The target was a DUF6129 domain-containing protein from Gammaproteobacteria.

Target sequence: MIAQEELEQVASHVTTHGLSEQVITELKSKFPGKHFTWCMEDDIHTGKPVYQAEAFSIYVVNSKEHCSVLTNDLDSASGYVLAETVVD

Starting antibody Fv, numbered sequentially along each chain (H: heavy, L: light; target residues are unprefixed): VH: EVQLVESGPGLVQPSQSLSITCTVSGFPLAGYHVHWVRQSPGKGLEWLGVINDDGDTDYNAAFISRLSITKDNSKSQVFFKMNSLQPNDTAVYYCDRSTVVLPGFAYWGQGTLVTVSA VL: DVLMTQSPLSLPVSLGDQASISCRSSQTVPFSPDIYFLEWYLQKPGQSPKLLIYKASTRYYGVPDRFSGSGSGTDFTLKISRVEAEDLGVYYCFQSFHLPPTFGGGTKLEIK

Co-folded model of the target and the binder:
């Protein structure tokens, strides 16, 4: 379950601080019930972001045990994918 | 762009330890899972273990007593160590990348042959 | 461990033929009723395996549409509608839902 307000807080944090290992650690600390993944956006070949900015996009996932699937349903979502925009 | 390269010893004596380094480039190691898979004539393809983006590990129970996977995100390197090698551990060893968004192994290293002398 | 049984072990074909490769798992591998963590890989001689299909039926980026995956429960199939020379090699199915993830024994696609 991801509330729209939480998504906005995550997006604001990444906008302010960028993407890095430290930012991922900070987000895990602020939202300890959620998973956070940092990846390159060009690794995402299916699915649509729930939030899109110039430097990054946010996707959400539904997880079972050690498996995860991209979703657009915030009610079933259990984690975030923070996708760094690839510069050509 | 994305590359994984295994670097290993080639030849190992029985009962010795095996160390392989997987050097990655083209992506932030801290955001990805790295798996180890080996391929041998007798056993085919075998999944050995994984180190996740956050550093947590999972191992195949058949290897857990002698296998350790670690990494250094700042060096973009993953370290594979397996103890007590025997001739049936002769195989090509691969490191593979996955992530939550693409759980399949879309990127494999070229593999490194490890021979355990009889 | 989940056993992945492939058949046939060897599949001789002529170029242009349709090919069908079967994979049976000893347990189901579902994420949800219509999503299965079942993958197909092709290994050409001298190369690392390459991902073709994931989630039983989704083609990986750049994989030609002559490849199709199907199946549910414990029975899965890879089909090649018109075999080309670059399709020759060994095909592996793979389940990634149960720990440890496990590969099938392989099916060699080769020219008659």
């Amino acid at each position: 379950m991801i509330a729209q307000e939480e998504l906005e807080q995550v997006a604001s944090h990444v906008t302010t601080h960028g993407l890095s290992e430290q930012v991922i650690t900070e987000l895990k600390s602020k939202f300890p019930g959620k998973h956070f993944t940092w990846c390159m956006e060009d690794d995402i070949h299916t699915g649509k972001p729930v939030y899109q900015a110039e430097a990054f996009s946010i996707y959400v996932v539904n997880s079972k045990e050690h498996c995860s699937v991209l979703t657009n349903d915030l009610d079933s979502a259990s984690g975030y994918v923070l996708a760094e925009t690839v510069v050509d | 762009e994305v590359q994984l390269v295994e670097s290993g010893p080639g030849l190992v004596q029985p009962s010795q330890s095996l160390s392989i380094t997987c050097t990655v480039s083209g992506f932030p190691l801290a955001g990805y899972h790295v798996h180890w898979v080996r391929q041998s004539p007798g056993k085919g393809l075998e999944w050995l273990g994984v180190i996740n983006d956050d550093g947590d590990t999972d191992y195949n129970a058949a290897f857990i007593s002698r296998l350790s996977i670690t990494k250094d995100n700042s060096k973009s390197q993953v370290f594979f160590k397996m103890n007590s090698l025997q001739p049936n551990d002769t195989a090509v060893y691969y490191c593979d990348r996955s992530t939550v968004v693409l759980p399949g192994f879309a990127y494999w290293g070229q593999g490194t042959l490890v021979t355990v002398s009889a | 461990d989940v056993l992945m049984t492939q058949s046939p072990l060897s599949l001789p074909v002529s170029l242009g033929d349709q090919a069908s490769i079967s994979c049976r798992s000893s347990q189901t591998v579902p994420f949800s009723p219509d999503i299965y963590f079942l993958e197909w890989y092709l290994q050409k001689p001298g190369q690392s395996p390459k991902l073709l299909i994931y989630k039983a039926s989704t083609r990986y980026y750049g994989v030609p549409d002559r490849f199709s995956g199907s199946g549910s429960g414990t029975d899965f199939t890879l089909k090649i509608s018109r075999v080309e020379a670059e399709d020759l090699g060994v095909y592996y199915c793979f389940q990634s839902f149960h720990l440890p993830p496990t590969f099938g024994g392989g099916t060699k696609l080769e020219i008659k």

All structures and effects on binding were predicted computationally, and none was measured by experiment.

## Variant 1

With H:Y107→N, L:F31→S and L:Y61→T, predicted affinity was seemingly about that of the starting design, which was retained. In CDR-L1, L:F31 had lain against N62, K64, C67 and V69, with a backbone hydrogen bond to K64; serine held none of these contacts. H:N107 lost a marginal contact with D43, while L:T61 hydrogen-bonded to H45 where tyrosine had packed. Gains may have offset losses, but the replacements could not be separated.

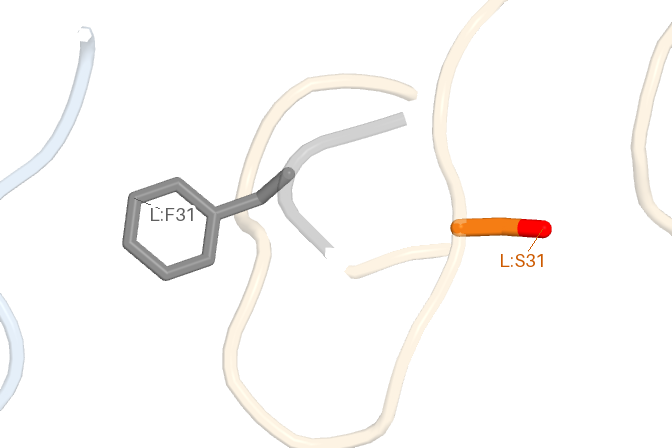
L:F31→S, with the old binder overlaid on the new pose, old side chain gray and new orange; target residues, blue elsewhere, are too distant to be drawn. Each close-up shows one of several predicted models, with close polar atoms joined by dashes; the text goes by what most predictions agree on, which may be fewer bonds.

## Variant 2

The predicted change in binding for H:D53→G was a large decrease. This CDR-H2 aspartate had only grazed F36 and T37, yet with glycine the complex could not be modelled reliably. Such light contacts did not explain the loss, although glycine may have loosened the loop.

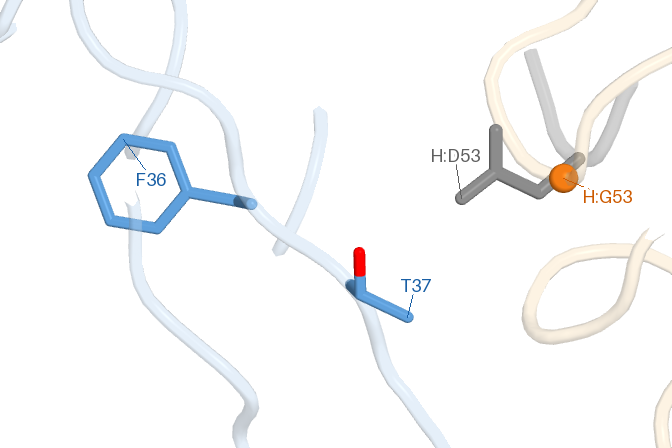
H:D53→G beside target F36 and T37.

## Variant 3

Between L:Y60→K and the best design so far, the predicted advantage lay with the latter. The CDR-L2 tyrosine had brushed H45. Lysine made no lasting contact, and neighbouring L:Y61 also lost H45, suggesting that the two rings engaged the histidine together.

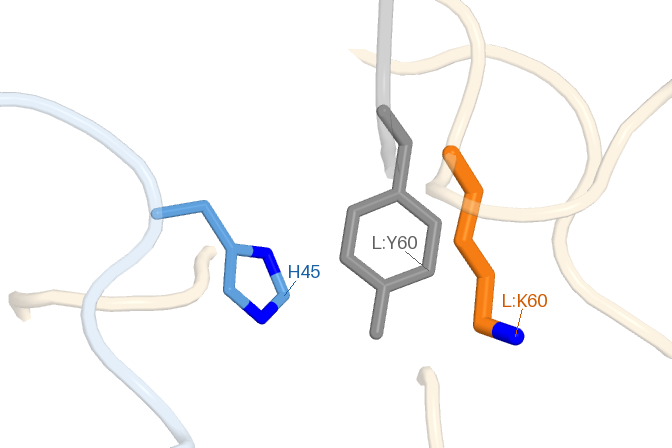
L:Y60→K beside target H45.

## Variant 4

The L:F97→I variant appeared about equal in predicted affinity to the best design so far and was not carried forward. Like phenylalanine, isoleucine at this CDR-L3 position rested against C67 and hydrogen-bonded to H66 through its backbone. L:S96 added another backbone bond to H66. An aromatic ring was apparently dispensable here.

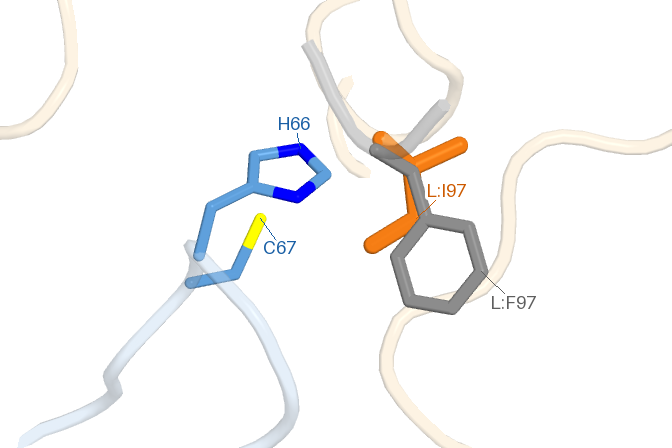
L:F97→I beside target H66 and C67.

## Variant 5

For H:D54→Y, L:F97→Y and L:L99→F together, the predicted change in binding was an increase, and all three were carried forward. In CDR-H2, aspartate had scarcely reached K28, whereas tyrosine lay against K28 and H35 and hydrogen-bonded to the F36 backbone. Its ring and hydroxyl plausibly suited a site offering both packing surface and an available backbone group. L:Y97 packed against H66 in place of the earlier backbone bond and C67 contact, and position L:99 remained unengaged. No replacement could be credited alone.

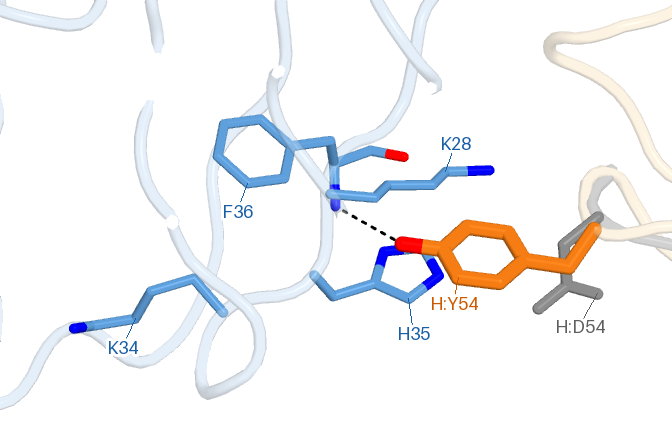
H:D54→Y among target K28, K34, H35 and F36.

## Variant 6

Set against H:P28→Q, the best design so far held a large predicted advantage. The CDR-H1 proline had contacted both W38 and M40, but glutamine reached only W38. Proline's compact, nonpolar ring probably fitted this hydrophobic pair while also constraining the loop.

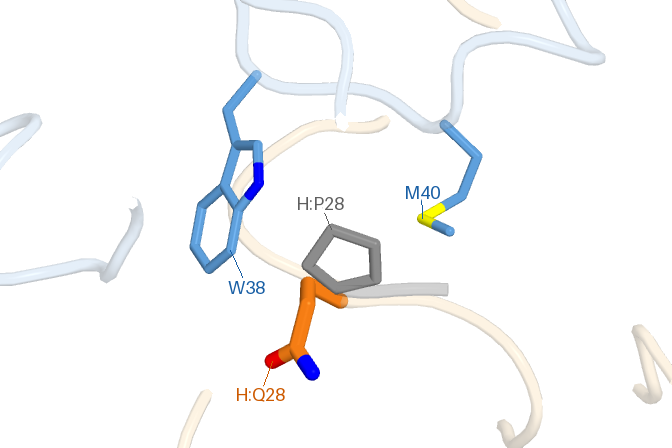
H:P28→Q beside target W38 and M40.

## Variant 7

The predicted affinity of the H:D53→I variant was far below that of the best design so far. Aspartate had sat at the edge of H35, F36 and T37; isoleucine, like glycine, left no dependable model of the complex. Since both removing the side chain and making it hydrophobic were costly, aspartate's polarity or its influence on loop shape probably mattered.

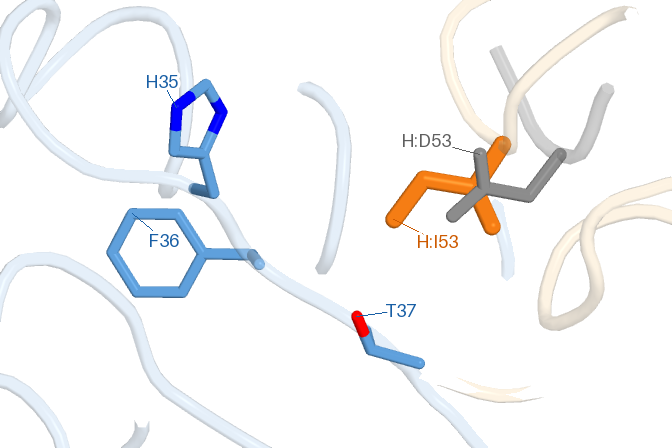
H:D53→I beside target H35, F36 and T37.

## Variant 8

H:T99→L brought a predicted increase in binding and was retained. Threonine in CDR-H3 had only skimmed T37, whereas the longer, nonpolar leucine reached C39, and H:Y32 regained packing against D43. These gains apparently outweighed the contacts lost by H:V101 with I44 and V81, and by L:Y97 with H66.

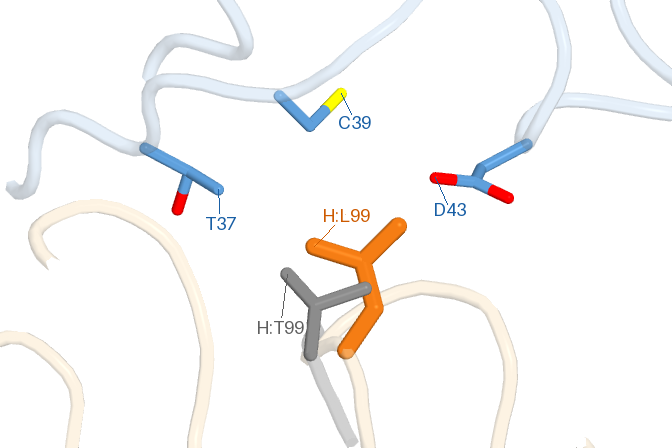
H:T99→L among target T37, C39 and D43.

## Variant 9

Between L:P101→L and the best design so far, the predicted advantage went to the variant, which took its place. The CDR-L3 proline had made no lasting contact, and leucine only just reached H66. The benefit was probably indirect: L:F31 now packed against K64 and bonded to it through its backbone, and H:D53 hydrogen-bonded to H35.

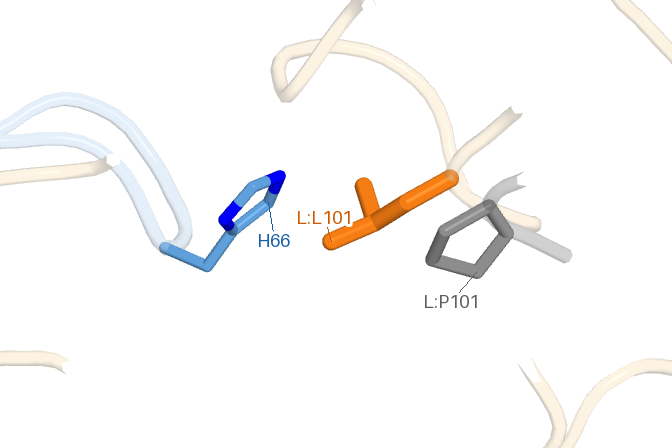
L:P101→L beside target H66.

## Variant 10

Seemingly, L:L101→E lowered predicted affinity relative to the best design so far. Glutamate lost the slight contact with H66. Although L:Y97 gained packing there, CDR-L1 loosened: L:F31 lost its K64 bond and S68 contact, and L:I35 left V69. Leucine may have supported this arrangement better than either a charged side chain or proline.

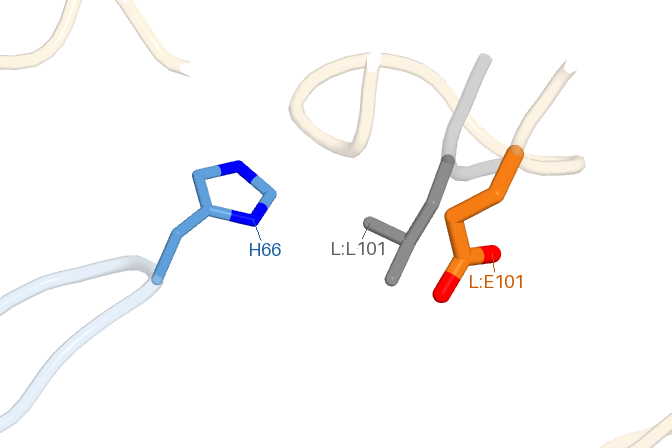
L:L101→E beside target H66.

## Variant 11

For L:Y54→W, essentially no change in binding was predicted, and tyrosine was kept. Either ring at this framework position merely brushed T46, so the extra aromatic surface apparently found nothing to engage.

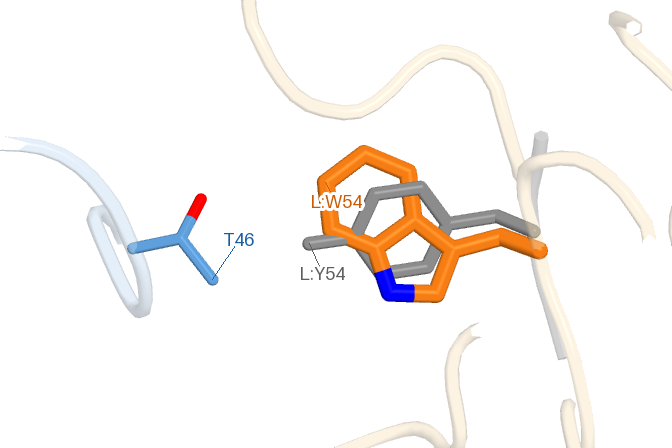
L:Y54→W beside target T46.

## Variant 12

Against H:G31→A, H:R97→N and L:Y61→L combined, the predicted advantage lay heavily with the best design so far. Neutral, shorter asparagine could not maintain the CDR-H3 arginine's salt bridge to D43. Alanine pressed against W38, which glycine had only grazed, and CDR-H1 contacts shifted: H:F27 met W38, C39 and M40, while H:P28 lost M40 and H:Y32 lost C39 and its bond to the M40 backbone. L:L61 preserved packing against H45. Either heavy-chain replacement could have caused the decline.

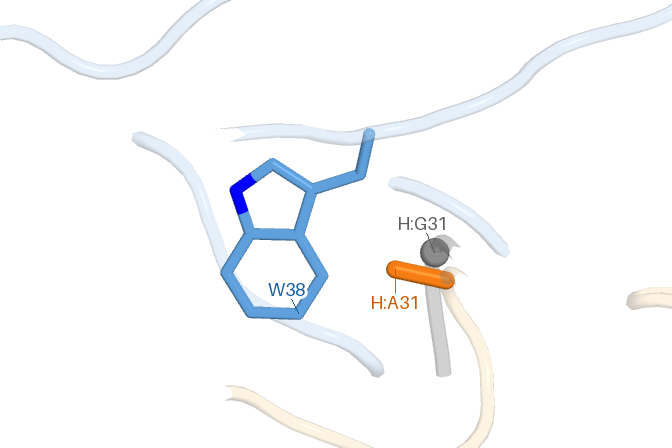
H:G31→A beside target W38.

## Variant 13

With H:Y32→V, H:Y54→F and L:F37→A, predicted affinity fell far below that of the best design so far, and no reliable binding arrangement emerged. H:Y32 had packed against C39 and D43 and hydrogen-bonded to D43 and the M40 backbone. H:F54 lacked the hydroxyl that presumably bonded to F36, and L:A37 lacked the ring that had covered C67 and V69. Three sites were thus altered at once, leaving their individual importance unresolved.

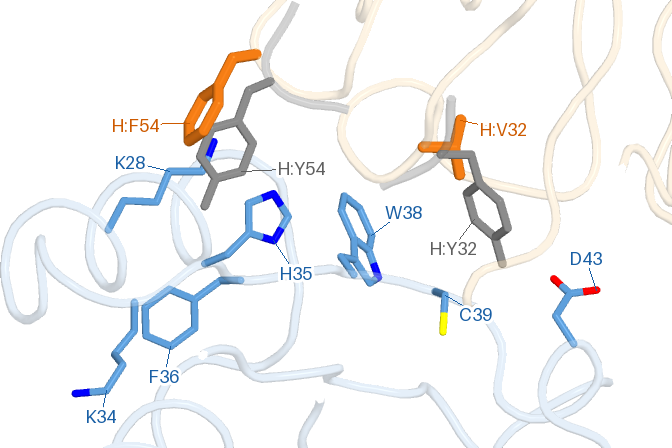
H:Y54→F and H:Y32→V overlaid on the earlier design's pose, near target K28, H35, F36, C39 and D43.

## Variant 14

The predicted change in binding for H:P28→V, L:F37→Y and L:L101→Y was a large decrease. Valine, like glutamine, kept W38 but lost M40. L:Y37 kept C67 but lost V69, perhaps because its hydroxyl suited that nonpolar surface poorly. L:Y101 reached H66 as faintly as leucine had, and L:F31 lost packing against K64 and S68. The result was consistent with a preference for H:P28, without isolating it.

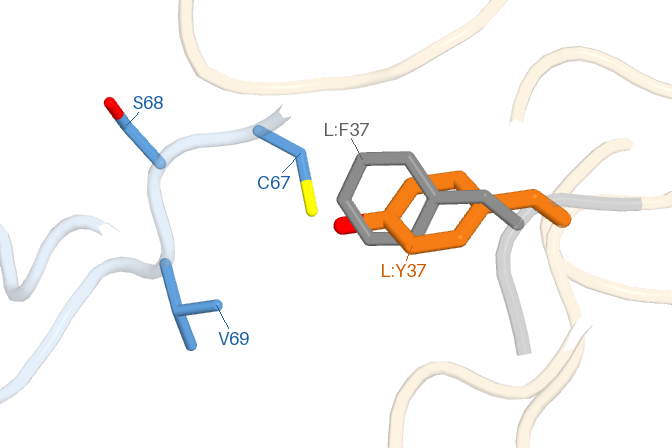
L:F37→Y beside target C67, S68 and V69.

## Variant 15

Compared with H:R97→N, L:F99→M and L:L101→F together, the best design so far had a large predicted advantage. Methionine preserved the H66 contact that L:F99 had by then acquired, and L:F101 settled more fully against H66 than leucine had. The D43 salt bridge again disappeared, however. Its loss in both variants carrying H:N97 made it a likely cause, although that replacement was never tested alone.

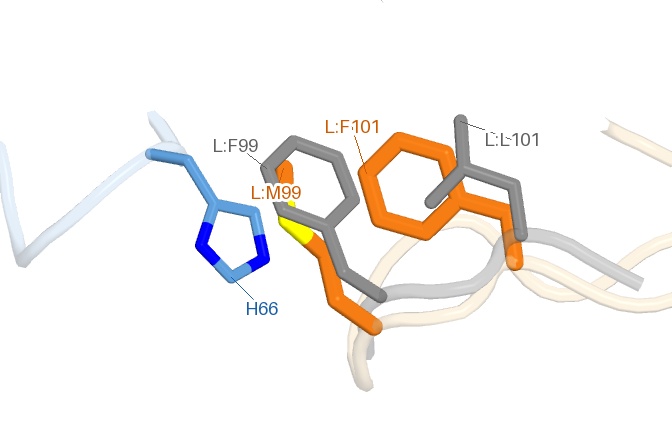
L:F99→M and L:L101→F beside target H66.

## The final design and the target's preferences

The best design overall was variant 9, carrying H:D54→Y, H:T99→L, L:F97→Y, L:L99→F and L:P101→L. Its interface was modelled with confidence, and it was predicted to bind far better than the starting design.

Final sequence: VH: EVQLVESGPGLVQPSQSLSITCTVSGFPLAGYHVHWVRQSPGKGLEWLGVINDYGDTDYNAAFISRLSITKDNSKSQVFFKMNSLQPNDTAVYYCDRSLVVLPGFAYWGQGTLVTVSA VL: DVLMTQSPLSLPVSLGDQASISCRSSQTVPFSPDIYFLEWYLQKPGQSPKLLIYKASTRYYGVPDRFSGSGSGTDFTLKISRVEAEDLGVYYCFQSYHFPLTFGGGTKLEIK

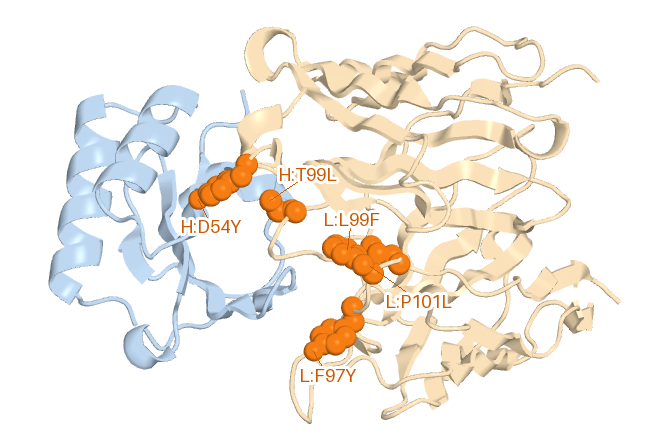
The final complex, with the target pale blue, the binder pale orange and side chains differing from the start as orange spheres.

Around target W38 to D43, the predictions favored proline at H:28 against W38 and M40 and leucine at H:99 against C39. Less directly, they favored a hydrogen-bonding tyrosine at H:32 and arginine at H:97 to pair with D43. Near H35 and F36, they favored aspartate at H:53 and, on evidence from combined replacements, tyrosine at H:54.

On the light chain, the favored design placed nonpolar rings at L:31 and L:37 against the K64 to V69 stretch, leucine at L:101 near H66, and tyrosine at L:60 beside H45. L:54 and L:97 tolerated other hydrophobic residues, and L:F31 was replaceable in one combination. The predictions argued against replacing H:P28 or H:D53, breaking the D43 salt bridge, or introducing lysine at L:60 or glutamate at L:101.